The starting design, a 69-residue minibinder, sat against a DUF3168 domain-containing protein mainly through the end of its first helix and the loop that followed.

Target sequence: MNDSLFADLATWIDAALSEPLPEGIAAFHFNLYDSSTTYDLELVGAPTYHPEDPDWACDDIFMSSSPRFEIASEAVGPDWEAGLQAISQMILRYLDAASAGASRLKASRAVSLGFVDGDLHLVWSAG

Starting binder sequence: VPNFEPPSEHAAELAEEGVRAVKRANRRRGGGPDPEVKQRLIEAVVALLAPLLDDEETRYAREVMQYRV

Co-folded model of the target and the binder:
């Protein structure tokens, strides 16, 4: 795992969470966009969480400001499955930190990751 | 990063509904990213919205969905 990339990602997550968040966020989701040479991240907060129905991640009351965080696809592996796995591990590493951002994400029901045109993958849950 | 100023509140509302519809269909399809399926879903939703929109509003809704899904 690239420590410089992780530090940049962590800084971006901290910045996304530094603005006042609306009340009522039940769970957080990281959207991934496959933009040819990059995977682009966007953080959303959803008003409901349903562990058996991934539709919850499609409704947001919070969305991180533009621009999305760009990750060179070559930096995280040869294909989208490798990229998804690597990014999931970086988010897990972020959540293990003793930071305000990690604590805020873990004050919700769940944190997930997925391509907007693919499956939702649970990264962390309260329960 | 596109600056999508909506041509009307009506277009903004329908584009948001379109984004949600495409995202839900992709989640229910499952698997990994598939740009051809995603584009087909966008065009299917655009076709459903088009009778409710003029040409400028339809172009806006398509562009929003292409960026956000």
């Amino acid at each position: 795992m690239n420590d410089s990339l992780f530090a940049d990602l962590a800084t971006w997550i901290d910045a996304a969470l530094s603005e006042p968040l609306p009340e009522g966020i039940a769970a957080f989701h990281f959207n991934l966009y496959d933009s040819s040479t990059t995977y682009d991240l966007e953080l959303v907060g959803a008003p409901t969480y349903h562990p058996e129905d991934p539709d919850w991640a499609c409704d947001d009351i919070f969305m991180s400001s533009s621009p999305r965080f760009e990750i060179a696809s070559e930096a995280v592996g040869p294909d989208w499955e490798a990229g998804l796995q690597a990014i999931s591990q970086m988010i897990l590493r972020y959540l293990d930190a003793a930071s305000a951002g990690a604590s805020r994400l873990k004050a919700s029901r769940a944190v997930s990751l997925g391509f907007v045109d693919g499956d939702l993958h649970l990264v962390w849950s309260a329960g | 990063v596109p600056n999508f100023e909506p041509p009307s509140e009506h277009a903004a509302e329908l584009a948001e509904e379109g984004v949600r519809a495409v995202k839900r269909a992709n989640r229910r399809r499952g698997g990994g990213p598939d740009p051809e399926v995603k584009q087909r879903l966008i065009e299917a939703v655009v076709a459903l919205l088009a009778p409710l929109l003029d040409d400028e509003e339809t172009r806006y809704a398509r562009e929003v969905m292409q960026y956000r899904v």

Binder Lys23, Arg24 and Arg28 faced an acidic patch formed around target Asp55, Cys58 and Asp59. Binder Asn26, Arg27, Arg29, Gly31, Asp34 and Lys38 gathered around the target loop carrying Asp117, Gly118 and Asp119, while binder Pro33 rested on target Trp80 and Phe115. Near the binder's ends, Val1, Tyr67 and Arg68 made further contacts.

All structures and binding outcomes described here came from computation, and none was measured. Below, residues belong to the binder unless assigned to the target, and each design is compared with the current lead, initially the starting design.

## Design 1

The change p.Arg29Phe replaced a loop arginine that hydrogen-bonded to the backbone of target Asp117. Predicted affinity decreased, and the binder could not be placed reliably. Phenylalanine offers neither a side-chain hydrogen bond nor a positive charge, so it probably suited this acidic loop less well.

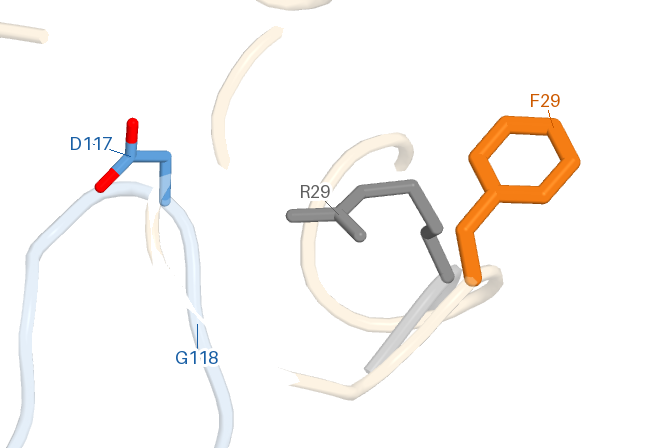
Close-up of p.Arg29Phe with target Asp117 and Gly118, showing the old side chain in gray, the new one in orange and target residues in blue. Throughout, dashed lines are the polar contacts of just the one model drawn; only those that persist from model to model count as bonds in the text.

## Design 2

In helix 1, p.Asn26Asp altered a residue lying against target Asp117. The change was computed to be strongly unfavorable, and no dependable binding arrangement emerged. Since the two side chains are almost the same size, repulsion from the target aspartate was the likely cause.

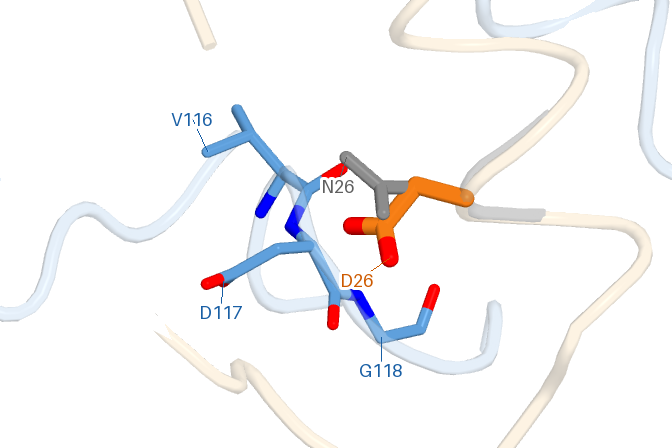
The p.Asn26Asp variant laid onto the earlier design's pose, with target Val116, Asp117 and Gly118.

## Design 3

The change p.Val69Ile enlarged the last residue, which only grazed target Tyr33 and Val116. The modelled interaction got weaker. The binder's placement became uncertain, which such marginal contacts did not explain.

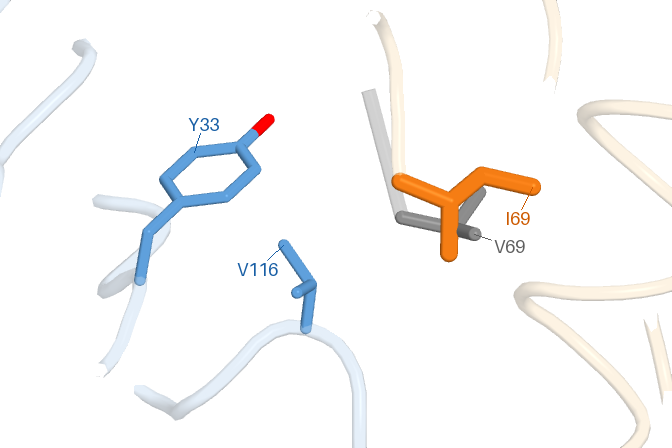
Close-up of p.Val69Ile with target Tyr33 and Val116.

## Design 4

In helix 2, p.Lys38Leu removed a lysine that lay against target Asp117 and formed a salt bridge with it. Predicted affinity decreased sharply, leaving no convincing complex. A hydrophobic side chain may have shielded the target carboxylate from water without offering a polar partner.

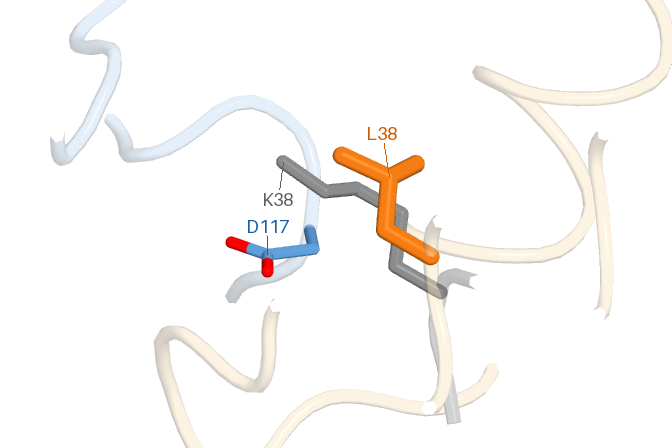
Close-up of p.Lys38Leu with target Asp117.

## Design 5

The change p.Asp34Asn neutralized a loop residue whose backbone hydrogen-bonded to target Asp117. It was predicted to be helpful, and this design became the current lead. The backbone bond persisted, suggesting that the benefit came from removing a negative charge near the target's acidic loop.

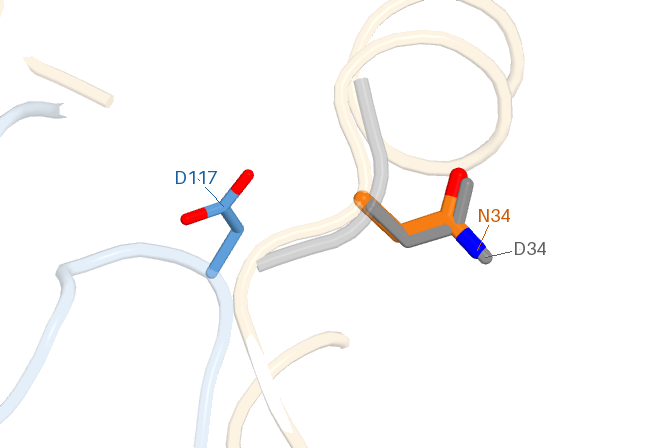
Close-up of p.Asp34Asn with target Asp117.

## Design 6

On the new lead, p.Val69Ile was tried again, with the valine still brushing target Tyr33 and Val116. It was computed to be unfavorable. Isoleucine made the same faint contacts and Arg24 gained a salt bridge to target Asp59, so the contacts gave no reason for the loss.

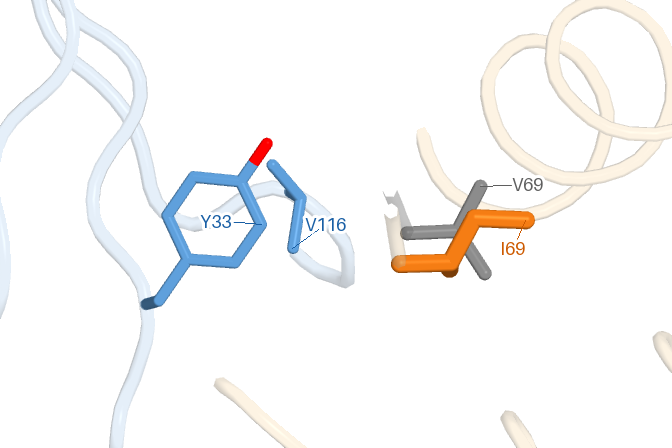
Close-up of p.Val69Ile beside target Tyr33 and Val116.

## Design 7

The change p.Pro33Lys replaced the loop proline seated on target Trp80 and Phe115. The modelled interaction got much weaker, with no trustworthy placement of the binder. Proline's compact, nonpolar ring probably both fitted these aromatic residues and stiffened the loop, roles that a flexible, charged lysine would fill poorly.

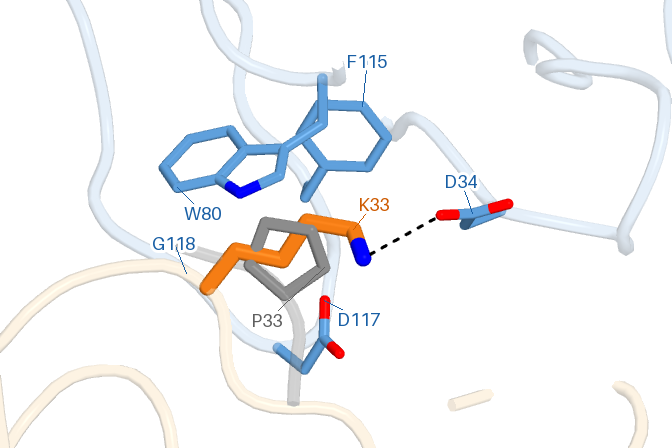
Close-up of p.Pro33Lys with target Asp34, Trp80, Phe115, Asp117 and Gly118.

## Design 8

With p.Gly31Lys, a side chain was added where the loop backbone hydrogen-bonded to target Asp119. Predicted affinity decreased. That bonding survived and Arg24 gained a salt bridge to target Asp59, but Arg29 lost its bond to the backbone of target Asp117. Replacing the flexible glycine may have shifted the loop.

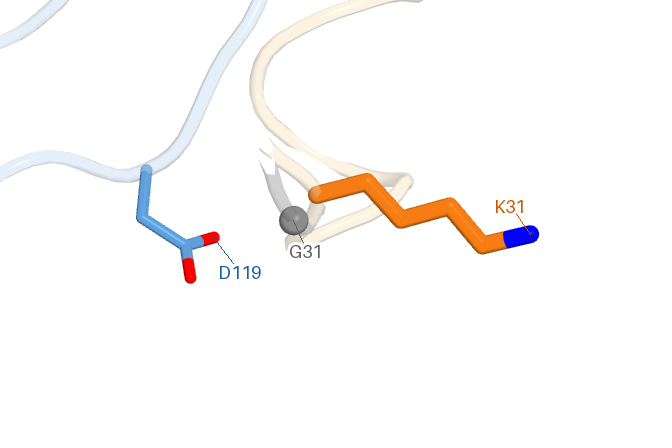
Close-up of p.Gly31Lys with target Asp119.

## Design 9

The combination p.Asn26Phe + p.Pro35Asp + p.Lys38Thr centered on target Asp117, which Asn26 and Lys38 lay against and Pro35 touched lightly. It was predicted to be harmful. Phe26 and Asp35 kept similar contacts, and Thr38 hydrogen-bonded to target Asp117. Lys23 reached target Val116, and Gly30 gained a hydrogen bond to target Asp119 while Gly31 lost its bond to that residue's backbone. The loop apparently rearranged, but no single change could be blamed.

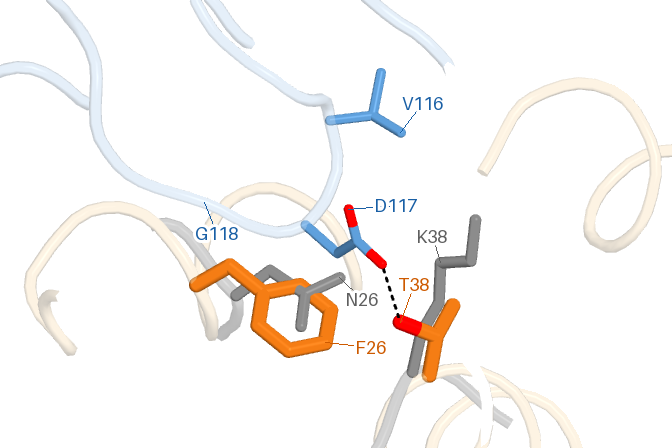
Close-up of p.Asn26Phe + p.Lys38Thr with target Val116, Asp117 and Gly118.

## Design 10

In helix 3, p.Tyr67His replaced a tyrosine that leaned on target Arg68 and bonded to it through its own backbone. The modelled interaction weakened. Histidine kept the hydrogen bond but lost the packing, and Val1 lost contact with target Pro67. The smaller ring probably covered the target arginine less well.

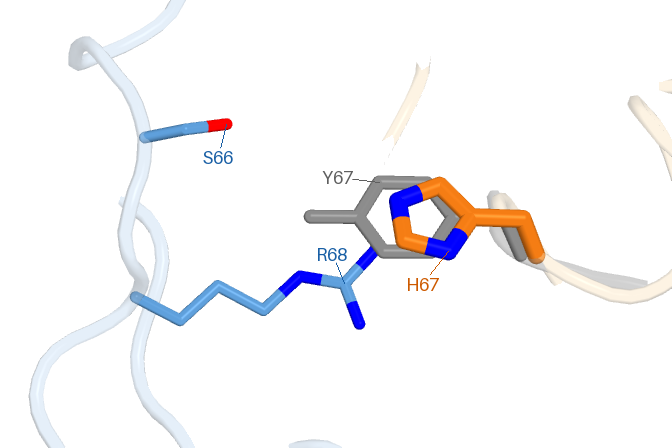
Close-up of p.Tyr67His with target Ser66 and Arg68.

## Design 11

The change p.Arg24Asn shortened a helix 1 side chain that lay across target Asp55 and Cys58. It was computed to be unfavorable. Asparagine contacted only target Cys58, presumably lacking the reach and charge to engage the aspartate.

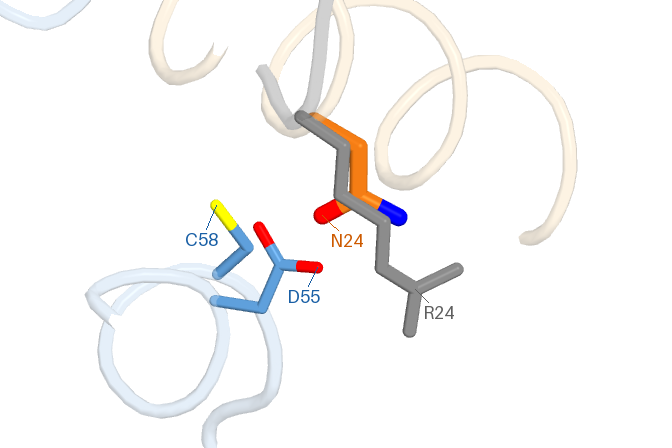
Close-up of p.Arg24Asn with target Asp55 and Cys58.

## Design 12

The change p.Lys38Asp reversed the charge of a residue that, in the current lead, touched target Asp117 without a salt bridge. Predicted affinity increased, and the change was carried forward. Asp38 sat against target Asp117 despite their like charges, while Lys23 gained contact with target Val116 and Arg24 formed a salt bridge with target Asp59. The local contact did not explain the gain, which may have come from better seating of helix 1. Together with the leucine result, this suggested that polarity mattered more than positive charge here.

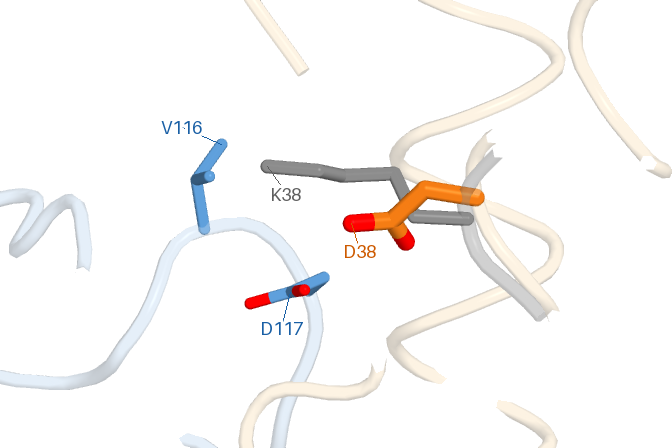
Close-up of p.Lys38Asp with target Val116 and Asp117.

## Design 13

Helix 1 received p.Glu13Leu + p.Arg20Tyr + p.Asn26Leu. Glu13 had no lasting target contact, Arg20 formed a salt bridge with target Asp59, and Asn26 lay against target Asp117. The modelled interaction got stronger, making this design the current lead.

Tyr20 rested on target Cys58 and Asp59, Leu26 stayed against target Asp117, and Leu13 remained unengaged. Arg24 moved its salt bridge from target Asp59 to target Asp55, and Arg27 gained contact with target Cys58. Fuller packing around that cysteine was a plausible reason, although the changes were not tested separately.

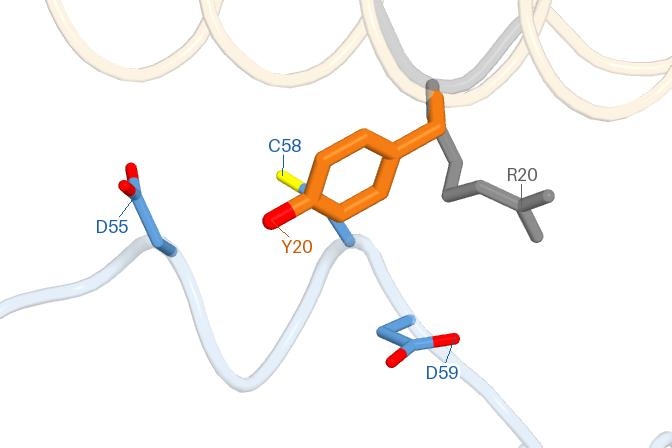
Close-up of p.Arg20Tyr with target Asp55, Cys58 and Asp59.

## Design 14

In helix 3, p.Gln66Arg altered a residue with no consistent target contact. It was predicted to be harmless, leaving the modelled interaction essentially unchanged, and was not kept. Arginine also found no partner, probably lying too far from the target for its charge to matter.

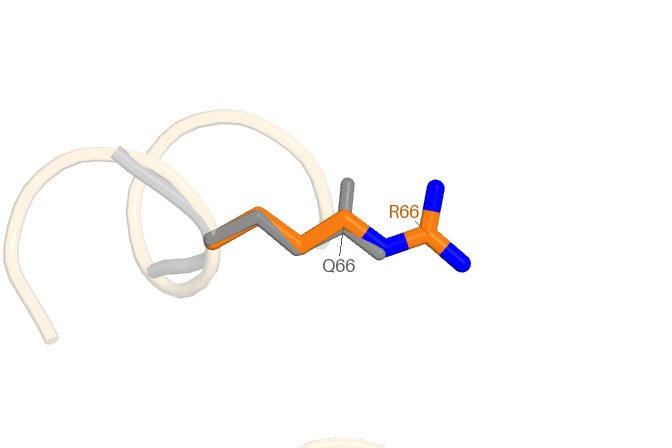
Close-up of p.Gln66Arg, with no target residue near enough to be drawn.

## Design 15

The change p.Gly30Glu replaced a loop glycine that skimmed target Asp117, Gly118 and Asp119. It was computed to be favorable and was added to the current lead.

Glu30 itself made no persistent contact. However, Arg27 gained a backbone-to-backbone bond with target Asp119, Arg28 met target Pro54, and Arg29 formed a salt bridge with target Asp117. Gly31 lost its bonds to target Asp119, and Arg27 its bond to target His29. The glutamate probably acted indirectly, favoring a loop shape that presented the arginines better.

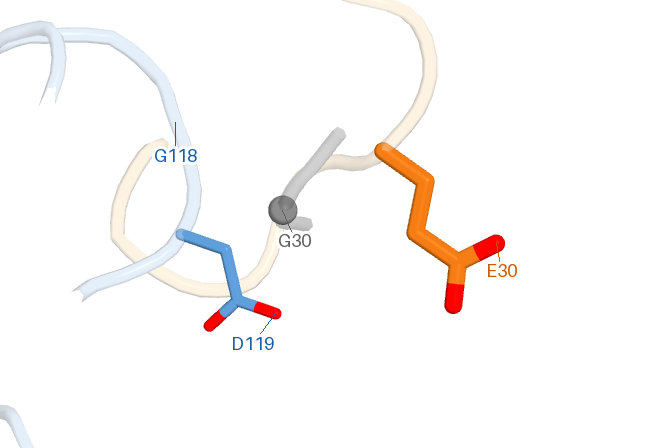
Close-up of p.Gly30Glu with target Gly118 and Asp119.

## Design 16

The change p.Leu26Tyr placed an aromatic ring where leucine lay against target Asp117. Predicted affinity decreased greatly. Tyrosine touched target Gly118 as well, and Arg27 regained its bond to target His29, but the arginine contacts acquired in design 15 disappeared. The ring may have crowded the target loop, consistent with the loss in the combination containing Phe26.

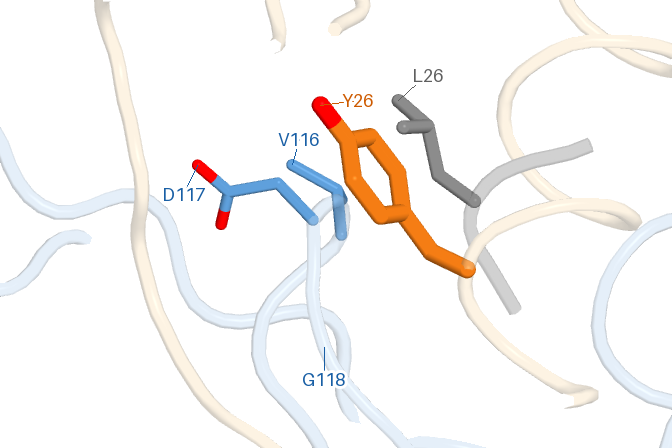
Close-up of p.Leu26Tyr with target Val116, Asp117 and Gly118.

## Design 17

The combination p.Arg24Ile + p.Arg29Gln + p.Arg68Pro replaced arginines that formed salt bridges with target Asp55, Asp117 and Asp60, respectively. Arg24 also touched target Cys58, Arg29 bonded to the target loop's backbone, and binder Arg68 contacted target Tyr33 and Met63. The set was predicted to be very harmful.

Ile24 kept its packing, whereas Gln29 and Pro68 made only glancing contacts. Arg27 lost its backbone bond with target Asp119, and Arg28 lost target Asp53 and Pro54. New links from Lys23 to target Asp60 and from Arg27 to target His29 and Asn31 did not compensate. Lost charge pairing probably contributed, and proline may have distorted helix 3, but the effects could not be separated.

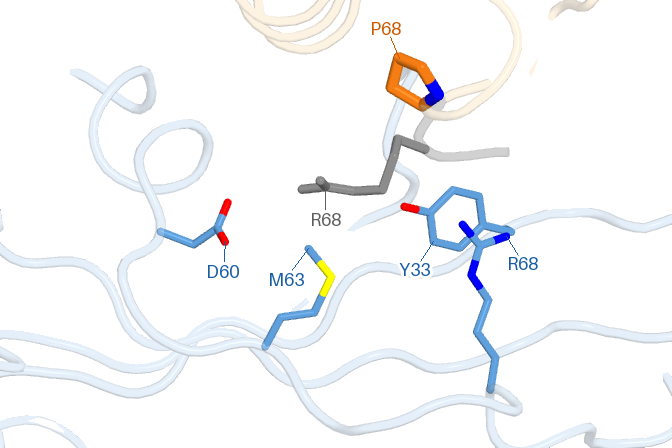
Close-up of binder p.Arg68Pro with target Tyr33, Asp60, Met63 and Arg68.

## Design 18

In helix 1, p.Lys23Phe replaced a lysine lying against target Cys58 and Val116. The modelled interaction became far weaker, and no reliable complex was obtained. A site that accommodated a slender, flexible chain may have been too tight for a rigid ring, and the lost charge may also have mattered.

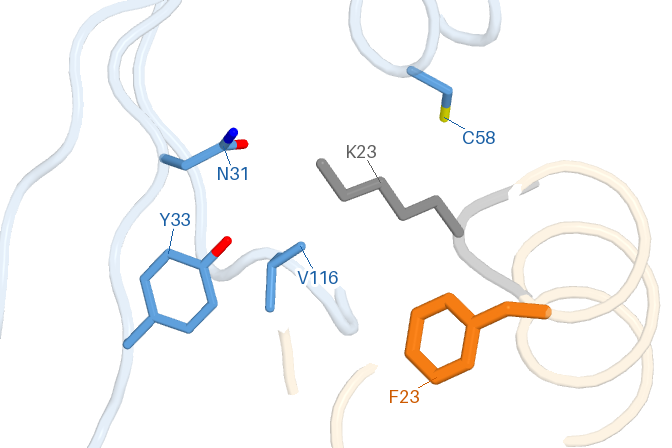
The p.Lys23Phe variant laid onto the earlier design's pose, with target Asn31, Tyr33, Cys58 and Val116.

## Design 19

This design carried p.Lys23Ile + p.Arg28Tyr + p.Asp38Lys. Lys23 had touched target Cys58 and Val116, Arg28 had paired with target Asp53 and Asp55 while resting on target Pro54, and Asp38 had adjoined target Asp117. The combination was computed to be highly unfavorable, and the binder's position was unresolved. Losing the Arg28 salt bridges and reversing an earlier favorable change could both have contributed, as could the branched residue at position 23.

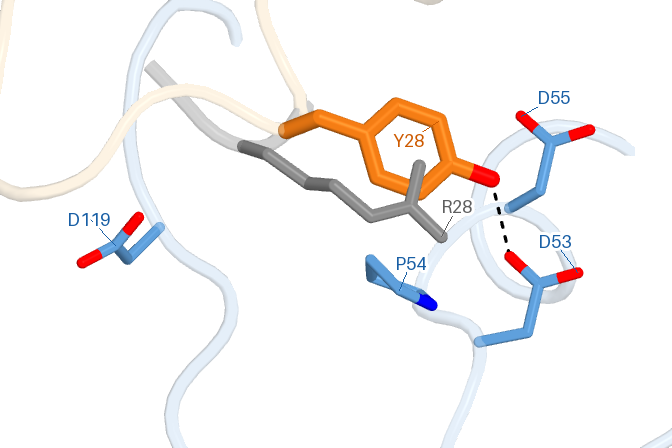
Close-up of p.Arg28Tyr with target Asp53, Pro54, Asp55 and Asp119.

## Final design and target preferences

Design 15 was the best overall, carrying p.Glu13Leu + p.Arg20Tyr + p.Asn26Leu + p.Gly30Glu + p.Asp34Asn + p.Lys38Asp. Its predicted affinity was far higher than that of the starting design, and its interface was modelled with confidence.

Final binder sequence: VPNFEPPSEHAALLAEEGVYAVKRALRRREGGPNPEVDQRLIEAVVALLAPLLDDEETRYAREVMQYRV

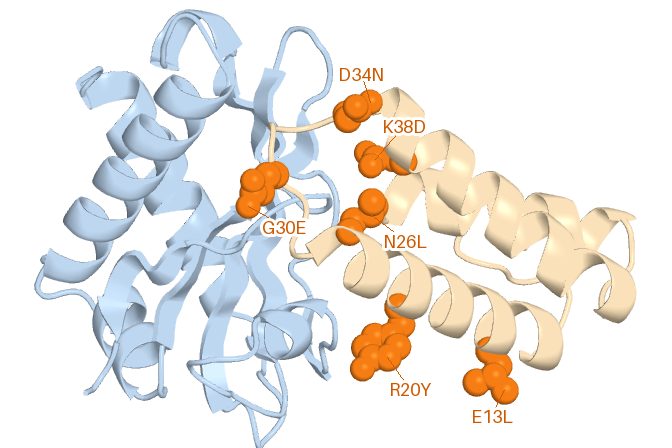
The whole final complex, with the target in pale blue, the binder in pale orange and side chains that differ from the start as orange spheres.

The predictions favored long, positively charged side chains facing the target's aspartates, supplied by binder Arg24, Arg28, Arg29 and Arg68, with Arg27 bonding to the target backbone. They also favored well-matched packing: a slender Lys23 against target Cys58 and Val116, a compact Pro33 on target Trp80 and Phe115, and an aromatic Tyr67 on target Arg68. Tyr20 and Leu26 belonged to a favorable combination, although their individual contributions were unknown.

Around target Asp117, the predictions preferred a neutral, medium-sized residue at binder position 26, asparagine over aspartate at 34, and aspartate over lysine or leucine at 38. That last preference, like the gain with Glu30, showed that charge alone was an incomplete guide. The predictions argued against aspartate or aromatic rings at 26, phenylalanine at 23 or 29, lysine at 31 or 33, isoleucine at 69, and removal of the arginines that carried the final interface.